# Nanobody variants against a Streptomyces SseB N-terminal domain protein

The nanobody covers a mixed surface on the SseB protein N-terminal domain-containing protein from Streptomyces. A short helix presents methionines and alanines, neighbouring strands add aromatic and aliphatic side chains, and the surrounding loops carry prolines and a few charges.

Target sequence: MSRLPDQPAPSAPWGPEVLEAVRATPAPLYAVALPDTAGHGWNISLLDGGGEVRDAFTATDLEEADRGLQQRGYLSMAAAMGRGWERLTPNRHESRHGTPVFRDPGEPL

Starting nanobody: EVQVVESGGGLVQPGGSLRLSCAASGFTFTNSWQLMAWYRQAPGNQHERVAIISEEGNALYRDSVKGRFTISRDNAKNTGYLQMNSLKSEDTAVYYCATIFFDKDVLFDVEFYWGQGTQVTVSS

Backbone model:
């Protein structure tokens, strides 16, 4: 996807306003990691521009999450830049992380 | 306007080496992260990403080329390189360089600029 949709820049915290921006963008996707309720890792959700979950999986850490994204035909900004996932709630008790993802151009549409 | 030009392809025997270059120019993205990537396509196959490198030198490789291929870049020349060692017949393909720009402030603003491709043939 190479088109430039109109959308706001996100701040460091992930919140309802960022979900609205994600909903305005049909592709690429955005990945959110939430702590697993069982306490064993992370629940990973891939959100489209409408805020719908298009895929979900679990991972024991965010490096495994990036491998899981690549297996599904995506590449995260976190992996590509070597920066790690952005913490979305820096002033909250909740540990949420996020990263933009794009579909690898090597996949047919 | 952005231009991307590959070079360095050719015919080589199995086990040989080639070095591909990717020269990018004409871009003025001042608020973007830049990535350089190599993709390849053999006849009858889909494009596949071979390697990708960030401006800061973080590199990712397709599993089938790890240990044989090395991606690098010279930011001063805005040029990327793919050193291909221990080449195999299955590496035969047209290799395409892509320059990829992510906007720092606008989520999902991703631009791809492709070269015209350079042929790599590994054959005895």
């Amino acid at each position: 996807m190479s088109r430039l949709p109109d959308q706001p820049a996100p701040s460091a915290p992930w919140g309802p306003e960022v979900l609205e921006a994600v909903r305005a963008t049909p592709a690429p996707l955005y990945a959110v990691a939430l702590p697993d309720t069982a306490g064993h890792g992370w629940n990973i959700s891939l959100l489209d521009g409408g805020g719908e979950v298009r895929d979900a999986f679990t991972a024991t850490d965010l490096e495994e999450a990036d491998r899981g994204l690549q297996q599904r035909g995506y590449l995260s900004m976190a992996a590509a830049m070597g920066r790690g996932w952005e913490r979305l709630t820096p002033n909250r008790h909740e540990s949420r992380h996020g990263t933009p993802v794009f579909r690898d151009p090597g996949e047919p549409l | 306007e952005v231009q991307v030009v590959e070079s360095g392809g050719g015919l080589v025997q199995p086990g040989g080496s080639l070095r591909l270059s990717c020269a990018a120019s004409g871009f003025t993205f001042t608020n973007s992260w830049q990535l350089m990537a190599w993709y390849r396509q053999a006849p009858g196959n889909q494009h596949e990403r071979v390697a990708i490198i960030s401006e800061e030198g973080n590199a990712l490789y397709r599993d089938s080329v790890k240990g044989r291929f090395t991606i690098s870049r010279d930011n001063a020349k805005n040029t990327g390189y793919l050193q291909m060692n221990s080449l195999k017949s299955e590496d035969t393909a047209v290799y395409y360089c892509a320059t990829i720009f992510f906007d720092k402030d606008v989520l999902f603003d991703v631009e791809f600029y492709w070269g015209q491709g350079t042929q790599v043939t590994v054959s005895s």

Residues are numbered sequentially along each chain, without an antibody numbering scheme. All structures and binding effects here are computed rather than measured, and may be mistaken. Each mutant is made from, and compared with, the reference, meaning the best design so far.

## 1. L60→V/L107→F

In the starting nanobody, L60 in CDR2 rests on target A79, and L107 in CDR3 lies against target P10. This variant has lower predicted affinity than the reference and is set aside. It yields no reliable bound structure, and the effects of the shorter valine and the bulkier phenylalanine cannot be separated.

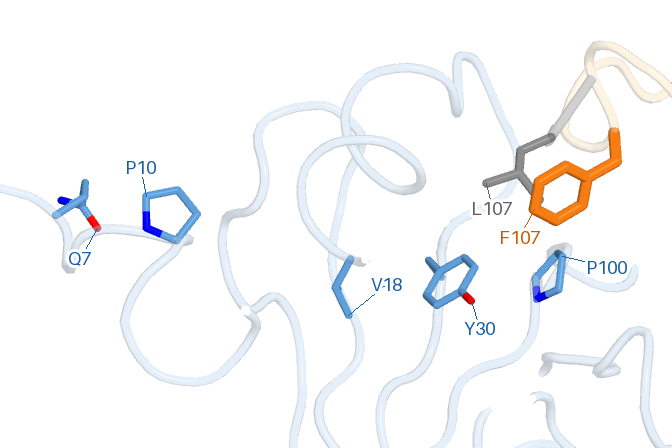
L107→F, with the old side chain in gray, the new one in orange, and target residues including P10, Y30 and P100 in blue. The close-ups each come from a single predicted structure, whose polar contacts are dashed; the text follows the consensus of the predictions, so the two can differ.

## 2. W33→Q/S54→I

Binder W33 in CDR1 and S54 in CDR2 both touch M81 on the target helix. Scoring the pair suggests much poorer binding, so neither is kept. The mutant cannot be placed with confidence. Losing the indole surface or crowding the helix with isoleucine could each be responsible.

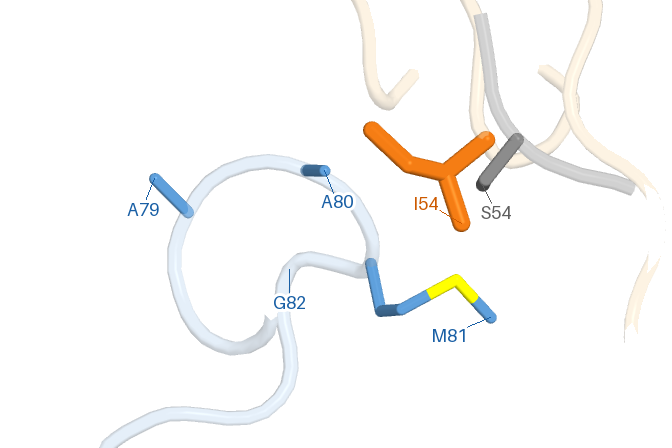
S54→I beside target A79, A80, M81 and G82, with the mutant laid onto the earlier design's pose.

## 3. S32→T/F102→I

Binder S32 in CDR1 has no steady partner, while binder F102 in CDR3 meets target M77 and the target's own F102. The double change is predicted to boost affinity, and this mutant becomes the reference.

I102 keeps both partners, and T32 reaches target L4. The nanobody shifts, bringing its L35 onto target F102 and its framework H47 against target W14, with a hydrogen bond. A smaller hydrophobe at 102 may allow closer seating, but neither change is tested alone.

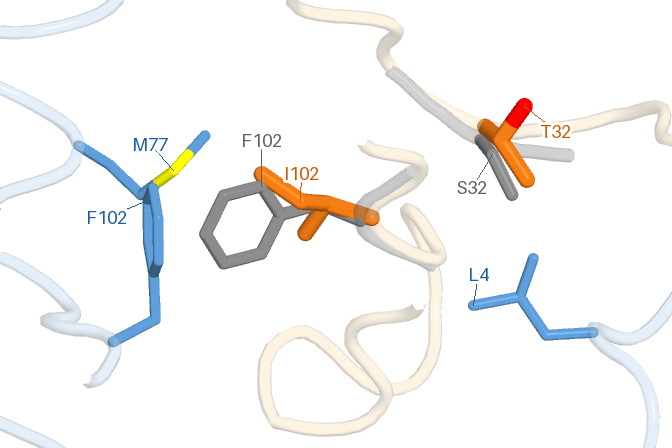
F102→I and S32→T near target L4, M77 and F102, with the old binder laid onto the new pose.

## 4. L60→S

Binder L60 covers A79 on the target helix. The serine variant has far lower predicted affinity, and leucine stays. No dependable complex emerges. Serine is probably too short and polar to shield the alanine's methyl group, a reading consistent with the earlier mutant carrying valine here.

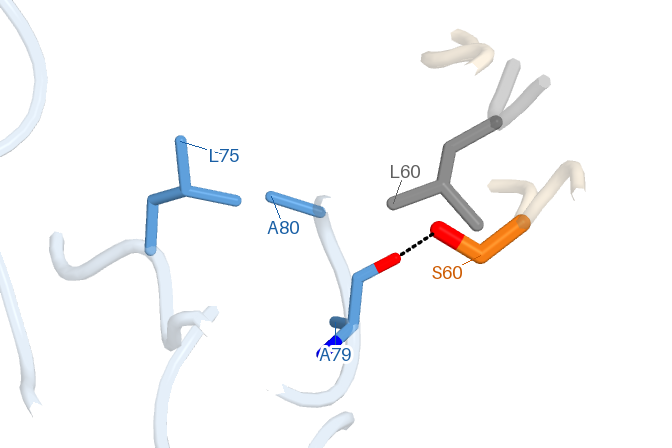
L60→S with target L75, A79 and A80.

## 5. F29→H/L35→N

Both positions lie in CDR1, where F29 touches target L4 and P5, and L35 sits against target A80 and F102. Scoring these changes suggests much weaker binding, and both are dropped. The binding mode is left uncertain. Each puts a polar group where the partners are nonpolar, so either could carry the cost.

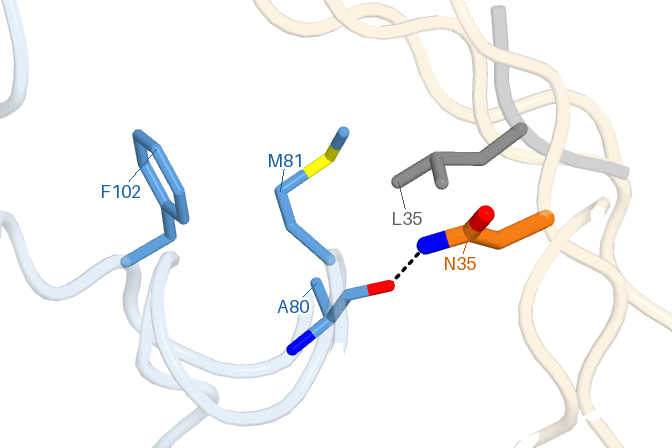
L35→N with target A80, M81 and F102.

## 6. W33→D/D103→S

Binder W33 now lies across target M77 and M81, while D103 in CDR3 only grazes target R3 and L4. Together the changes raise predicted affinity, and both enter the reference.

D33 still touches M81 and adds a salt bridge to target R83, whereas S103 holds no lasting contact. Binder L35 also reaches M81, though H47 loses its hydrogen bond to target W14. The new charge pair is the likeliest source of the gain.

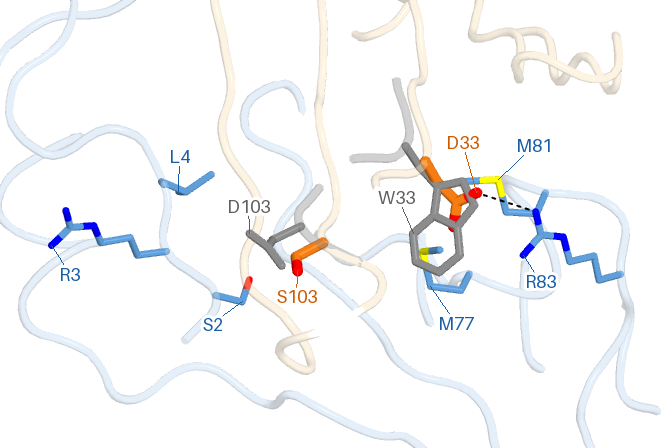
W33→D and D103→S with target R3, L4, M77, M81 and R83.

## 7. S103→D

This change restores aspartate at a CDR3 position where serine has no stable partner. The variant's predicted affinity is similar to that of the reference, which keeps S103. The aspartate finds no steady contact either, which points to W33→D as the useful half of the previous mutant.

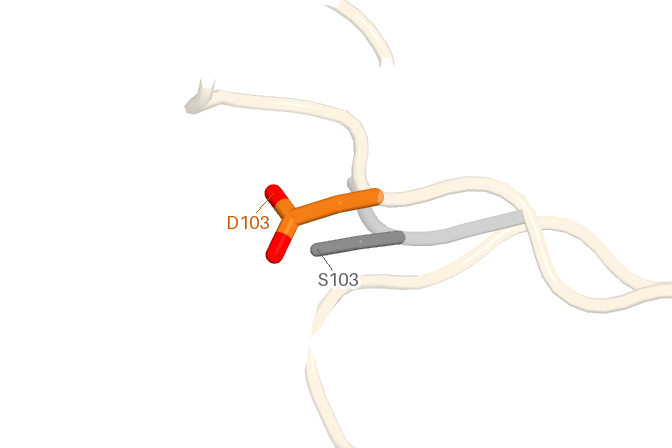
S103→D, with no target residue close enough to draw.

## 8. D33→I/F108→W

Binder D33 touches target M81 and pairs with R83, and F108 in CDR3 leans on target Y30 and P100. Scoring this mutant suggests far poorer binding, so the reference stands.

I33 contacts target M77 and M81 but cannot form the salt bridge, and W108 trades Y30 for M77. The nanobody moves, parting its L35 from M81 and gaining contacts elsewhere, including a salt bridge from binder R62 to target E107. The lost charge, the larger ring or both may outweigh these additions.

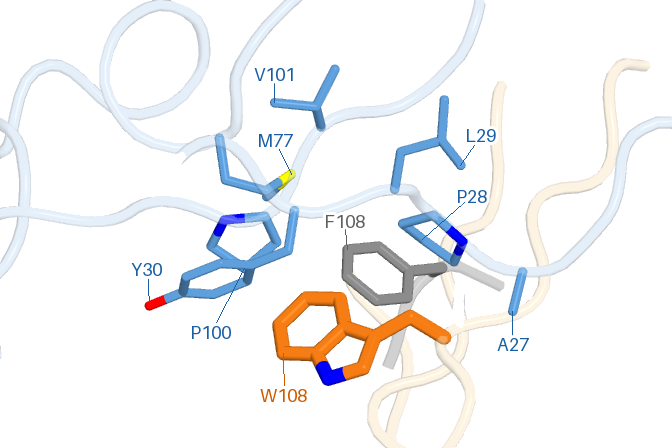
F108→W with target L29, Y30, M77 and P100.

## 9. F108→G

Here the binder's F108, which sits against target Y30 and P100, loses its side chain entirely. The change is expected to boost affinity and is carried into the reference.

G108 only brushes target L29, but its neighbour L107 now settles onto target L29 and Y30. The ring may have been keeping that leucine from a better fit, or glycine may let the loop bend more easily.

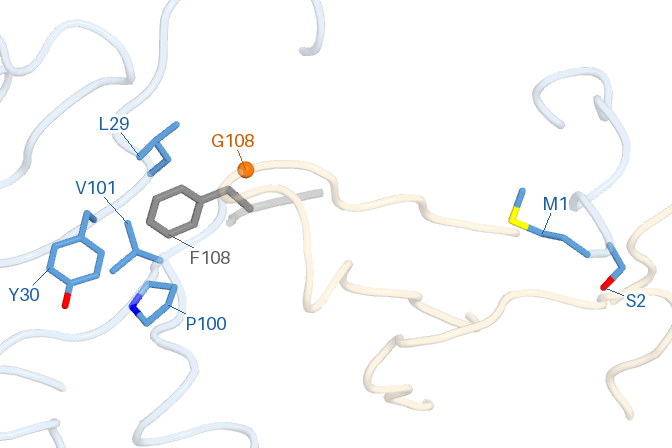
F108→G with target L29, Y30, P100 and V101.

## 10. D109→Q

Binder D109 in CDR3 makes no persistent contact with the target. The glutamine variant is modelled to have about the same affinity and is not adopted. Although the binding position shifts, Q109 also stays free of the target, so this charge seems to matter little.

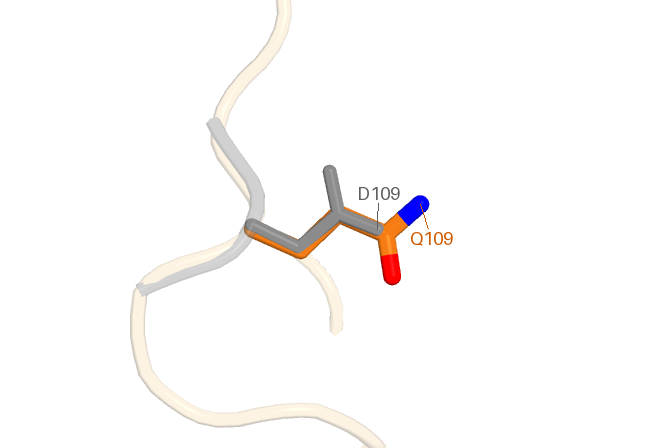
D109→Q, with no target residue near enough to appear.

## 11. F29→M/F112→K

Binder F29 touches target L4, and F112 in CDR3 lies against target F102 and P105. Scoring the two changes suggests a large loss of binding, and both phenylalanines remain.

In the shifted complex, M29 has no steady partner. K112 keeps P105 and hydrogen bonds to the backbone of target R103, but leaves target F102. That bond probably cannot repay the lost aromatic packing, though each position's share is unknown.

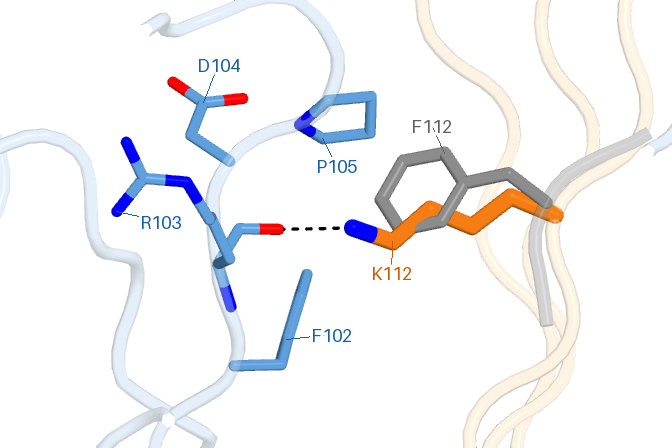
F112→K with target F102, R103, D104 and P105.

## 12. K104→R

Binder K104 is a CDR3 residue without a regular target contact. The change to arginine is predicted to spare affinity, and the reference keeps lysine. Arginine preserves the charge and likewise engages nothing, which plausibly explains the even result.

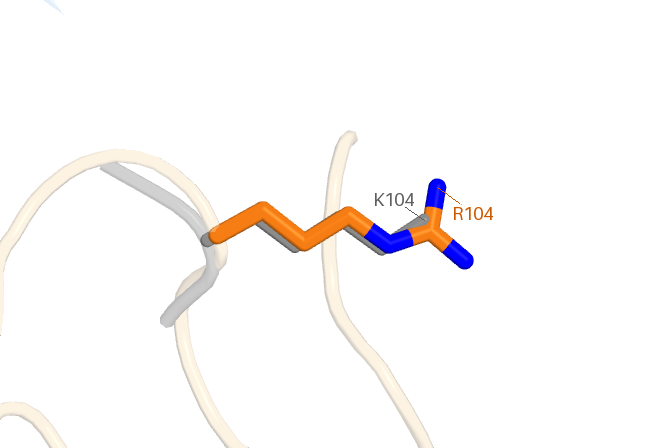
K104→R, with no target residue within drawing range.

## 13. L35→F

Binder L35 nestles among target A80, M81 and F102. The phenylalanine variant has lower computed affinity and is not retained.

F35 touches target M77, A80 and M81 but no longer F102, and binder S54 comes off M81. New contacts elsewhere, including a salt bridge from binder E111 to target R3, do not compensate. The ring seems to fit less well than leucine between helix and strand.

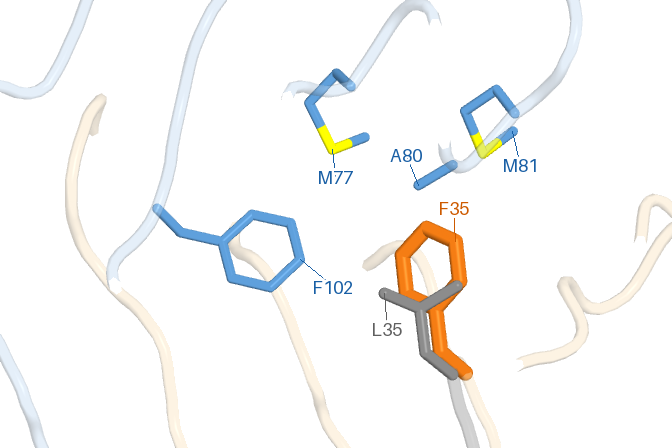
L35→F with target M77, A80, M81 and F102.

## 14. L107→V/V110→I

In CDR3, L107 spans target L29, Y30 and P100, and V110 touches target F102. Scoring this pair suggests poorer binding, leaving the reference as it is.

V107 reaches only L29, while I110 retains F102 and binder I52 gains target L75. Valine's shorter reach is the more visible explanation, although a cost from I110 cannot be excluded.

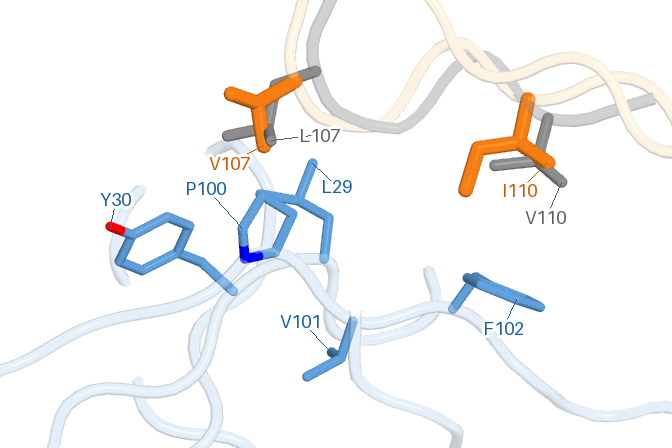
L107→V and V110→I with target L29, Y30, P100 and F102.

## 15. N58→Y

Binder N58 in CDR2 hydrogen bonds to the backbone of target A79 and A80 and lies against M81 and G82. The change severely compromises predicted affinity, so asparagine stays.

Y58 still touches M81 and G82, but both hydrogen bonds disappear and the nanobody shifts. A compact amide can satisfy exposed backbone groups at the end of a helix, which a large ring is probably unable to do here.

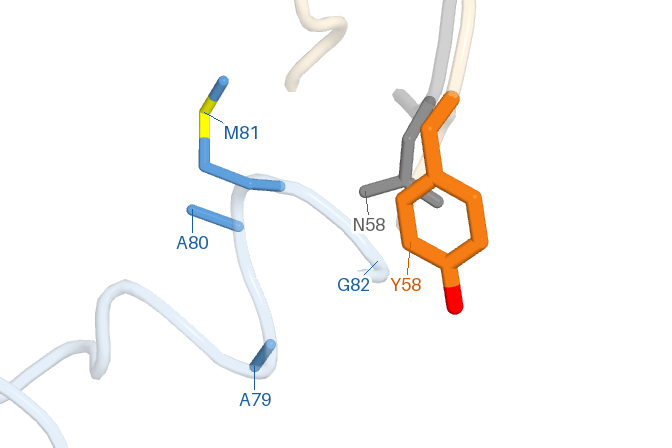
N58→Y with target A79, A80, M81 and G82.

## 16. I52→L/S54→K

In CDR2, I52 makes marginal contact with target L75, and S54 sits against target M81. This variant's expected affinity is far below that of the reference, and it is discarded. There is no trustworthy complex to inspect. Both mutants that enlarge S54 fare badly, suggesting limited room, but each includes a second change.

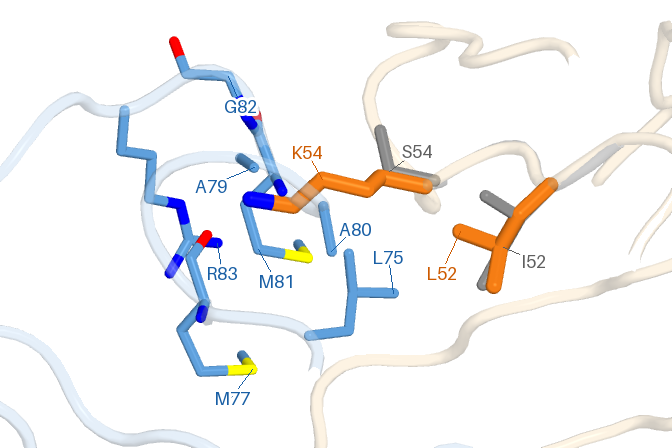
S54→K and I52→L near target L75, M81 and R83, with the mutant laid onto the earlier design's pose.

## 17. T30→V

Binder T30 in CDR1 has no consistent target partner. Scoring the change suggests essentially unchanged binding, and threonine is retained. Valine swaps a hydroxyl for a methyl group and also stays off the target, so the difference presumably goes unfelt.

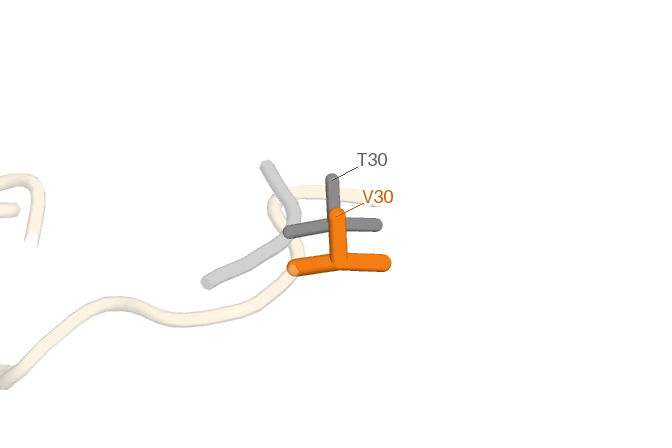
T30→V, with no target residue close enough to show.

## 18. N58→F/F112→D

Binder N58 bonds to the backbone of target A79 and A80, while F112 covers target F102 and P105. The combined change compromises modelled affinity and is not kept.

F58 touches target M81 and G82 without the hydrogen bonds, and D112 holds only P105. As the nanobody shifts, its framework loses contacts with target P13 and W14, while binder I100 and W114 gain target P105 and G106, respectively. Either change could be costly. The contacts do not explain why the loss is smaller than for N58→Y alone.

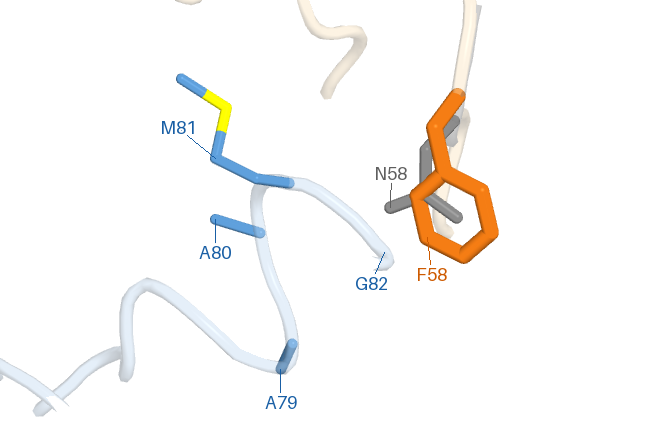
N58→F with target A79, A80, M81 and G82.

## The best design and what the target favors

The best design is mutant 9, which carries S32→T/W33→D/F102→I/D103→S/F108→G. It has a confidently modelled interface and is predicted to bind far better than the start.

Final sequence: EVQVVESGGGLVQPGGSLRLSCAASGFTFTNTDQLMAWYRQAPGNQHERVAIISEEGNALYRDSVKGRFTISRDNAKNTGYLQMNSLKSEDTAVYYCATIFISKDVLGDVEFYWGQGTQVTVSS

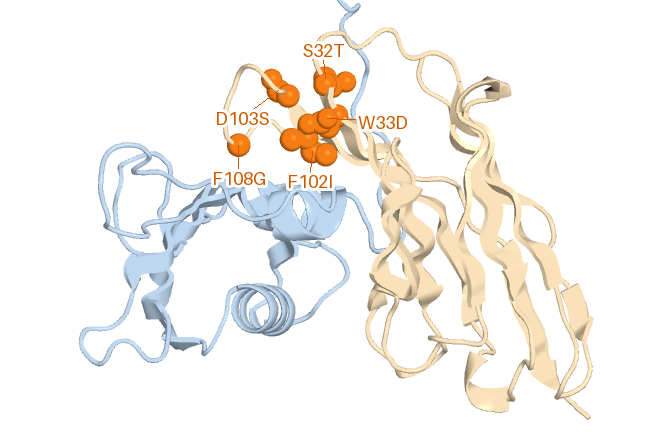
The whole final complex, with the target in pale blue, the binder in pale orange and the side chains that differ from the start as orange spheres.

Around the target helix, the predictions favor closely fitted side chains. Single changes support three binder residues: asparagine at 58 for the backbone of target A79 and A80, leucine at 60 over A79, and leucine at 35 among A80, M81 and F102. They also favor aspartate at binder position 33, which joins E56 in pairing with target R83. A small residue at 54 looks preferable, though that evidence comes only from paired changes.

On the target strands, the preference is for nonpolar packing from CDR3. Binder L107 covers target L29, Y30 and P100 when glycine follows it, and binder V110 and F112 share target F102. Nearby, binder I102 meets target M77, and F29 meets target L4. The framework completes the site, with Y39 and R49 engaging target D104, and H47, Y96 and W114 lying along the target loop around P13 and W14, although none of these framework residues is varied.

The predictions argue against aromatic rings at binder positions 35, 58 and 108 and a short polar residue at 60. Less directly, they disfavor shortening 107 or placing a charge at 112. Binder positions 30, 103, 104 and 109 make no steady contact and accept the changes tried with little predicted effect on binding.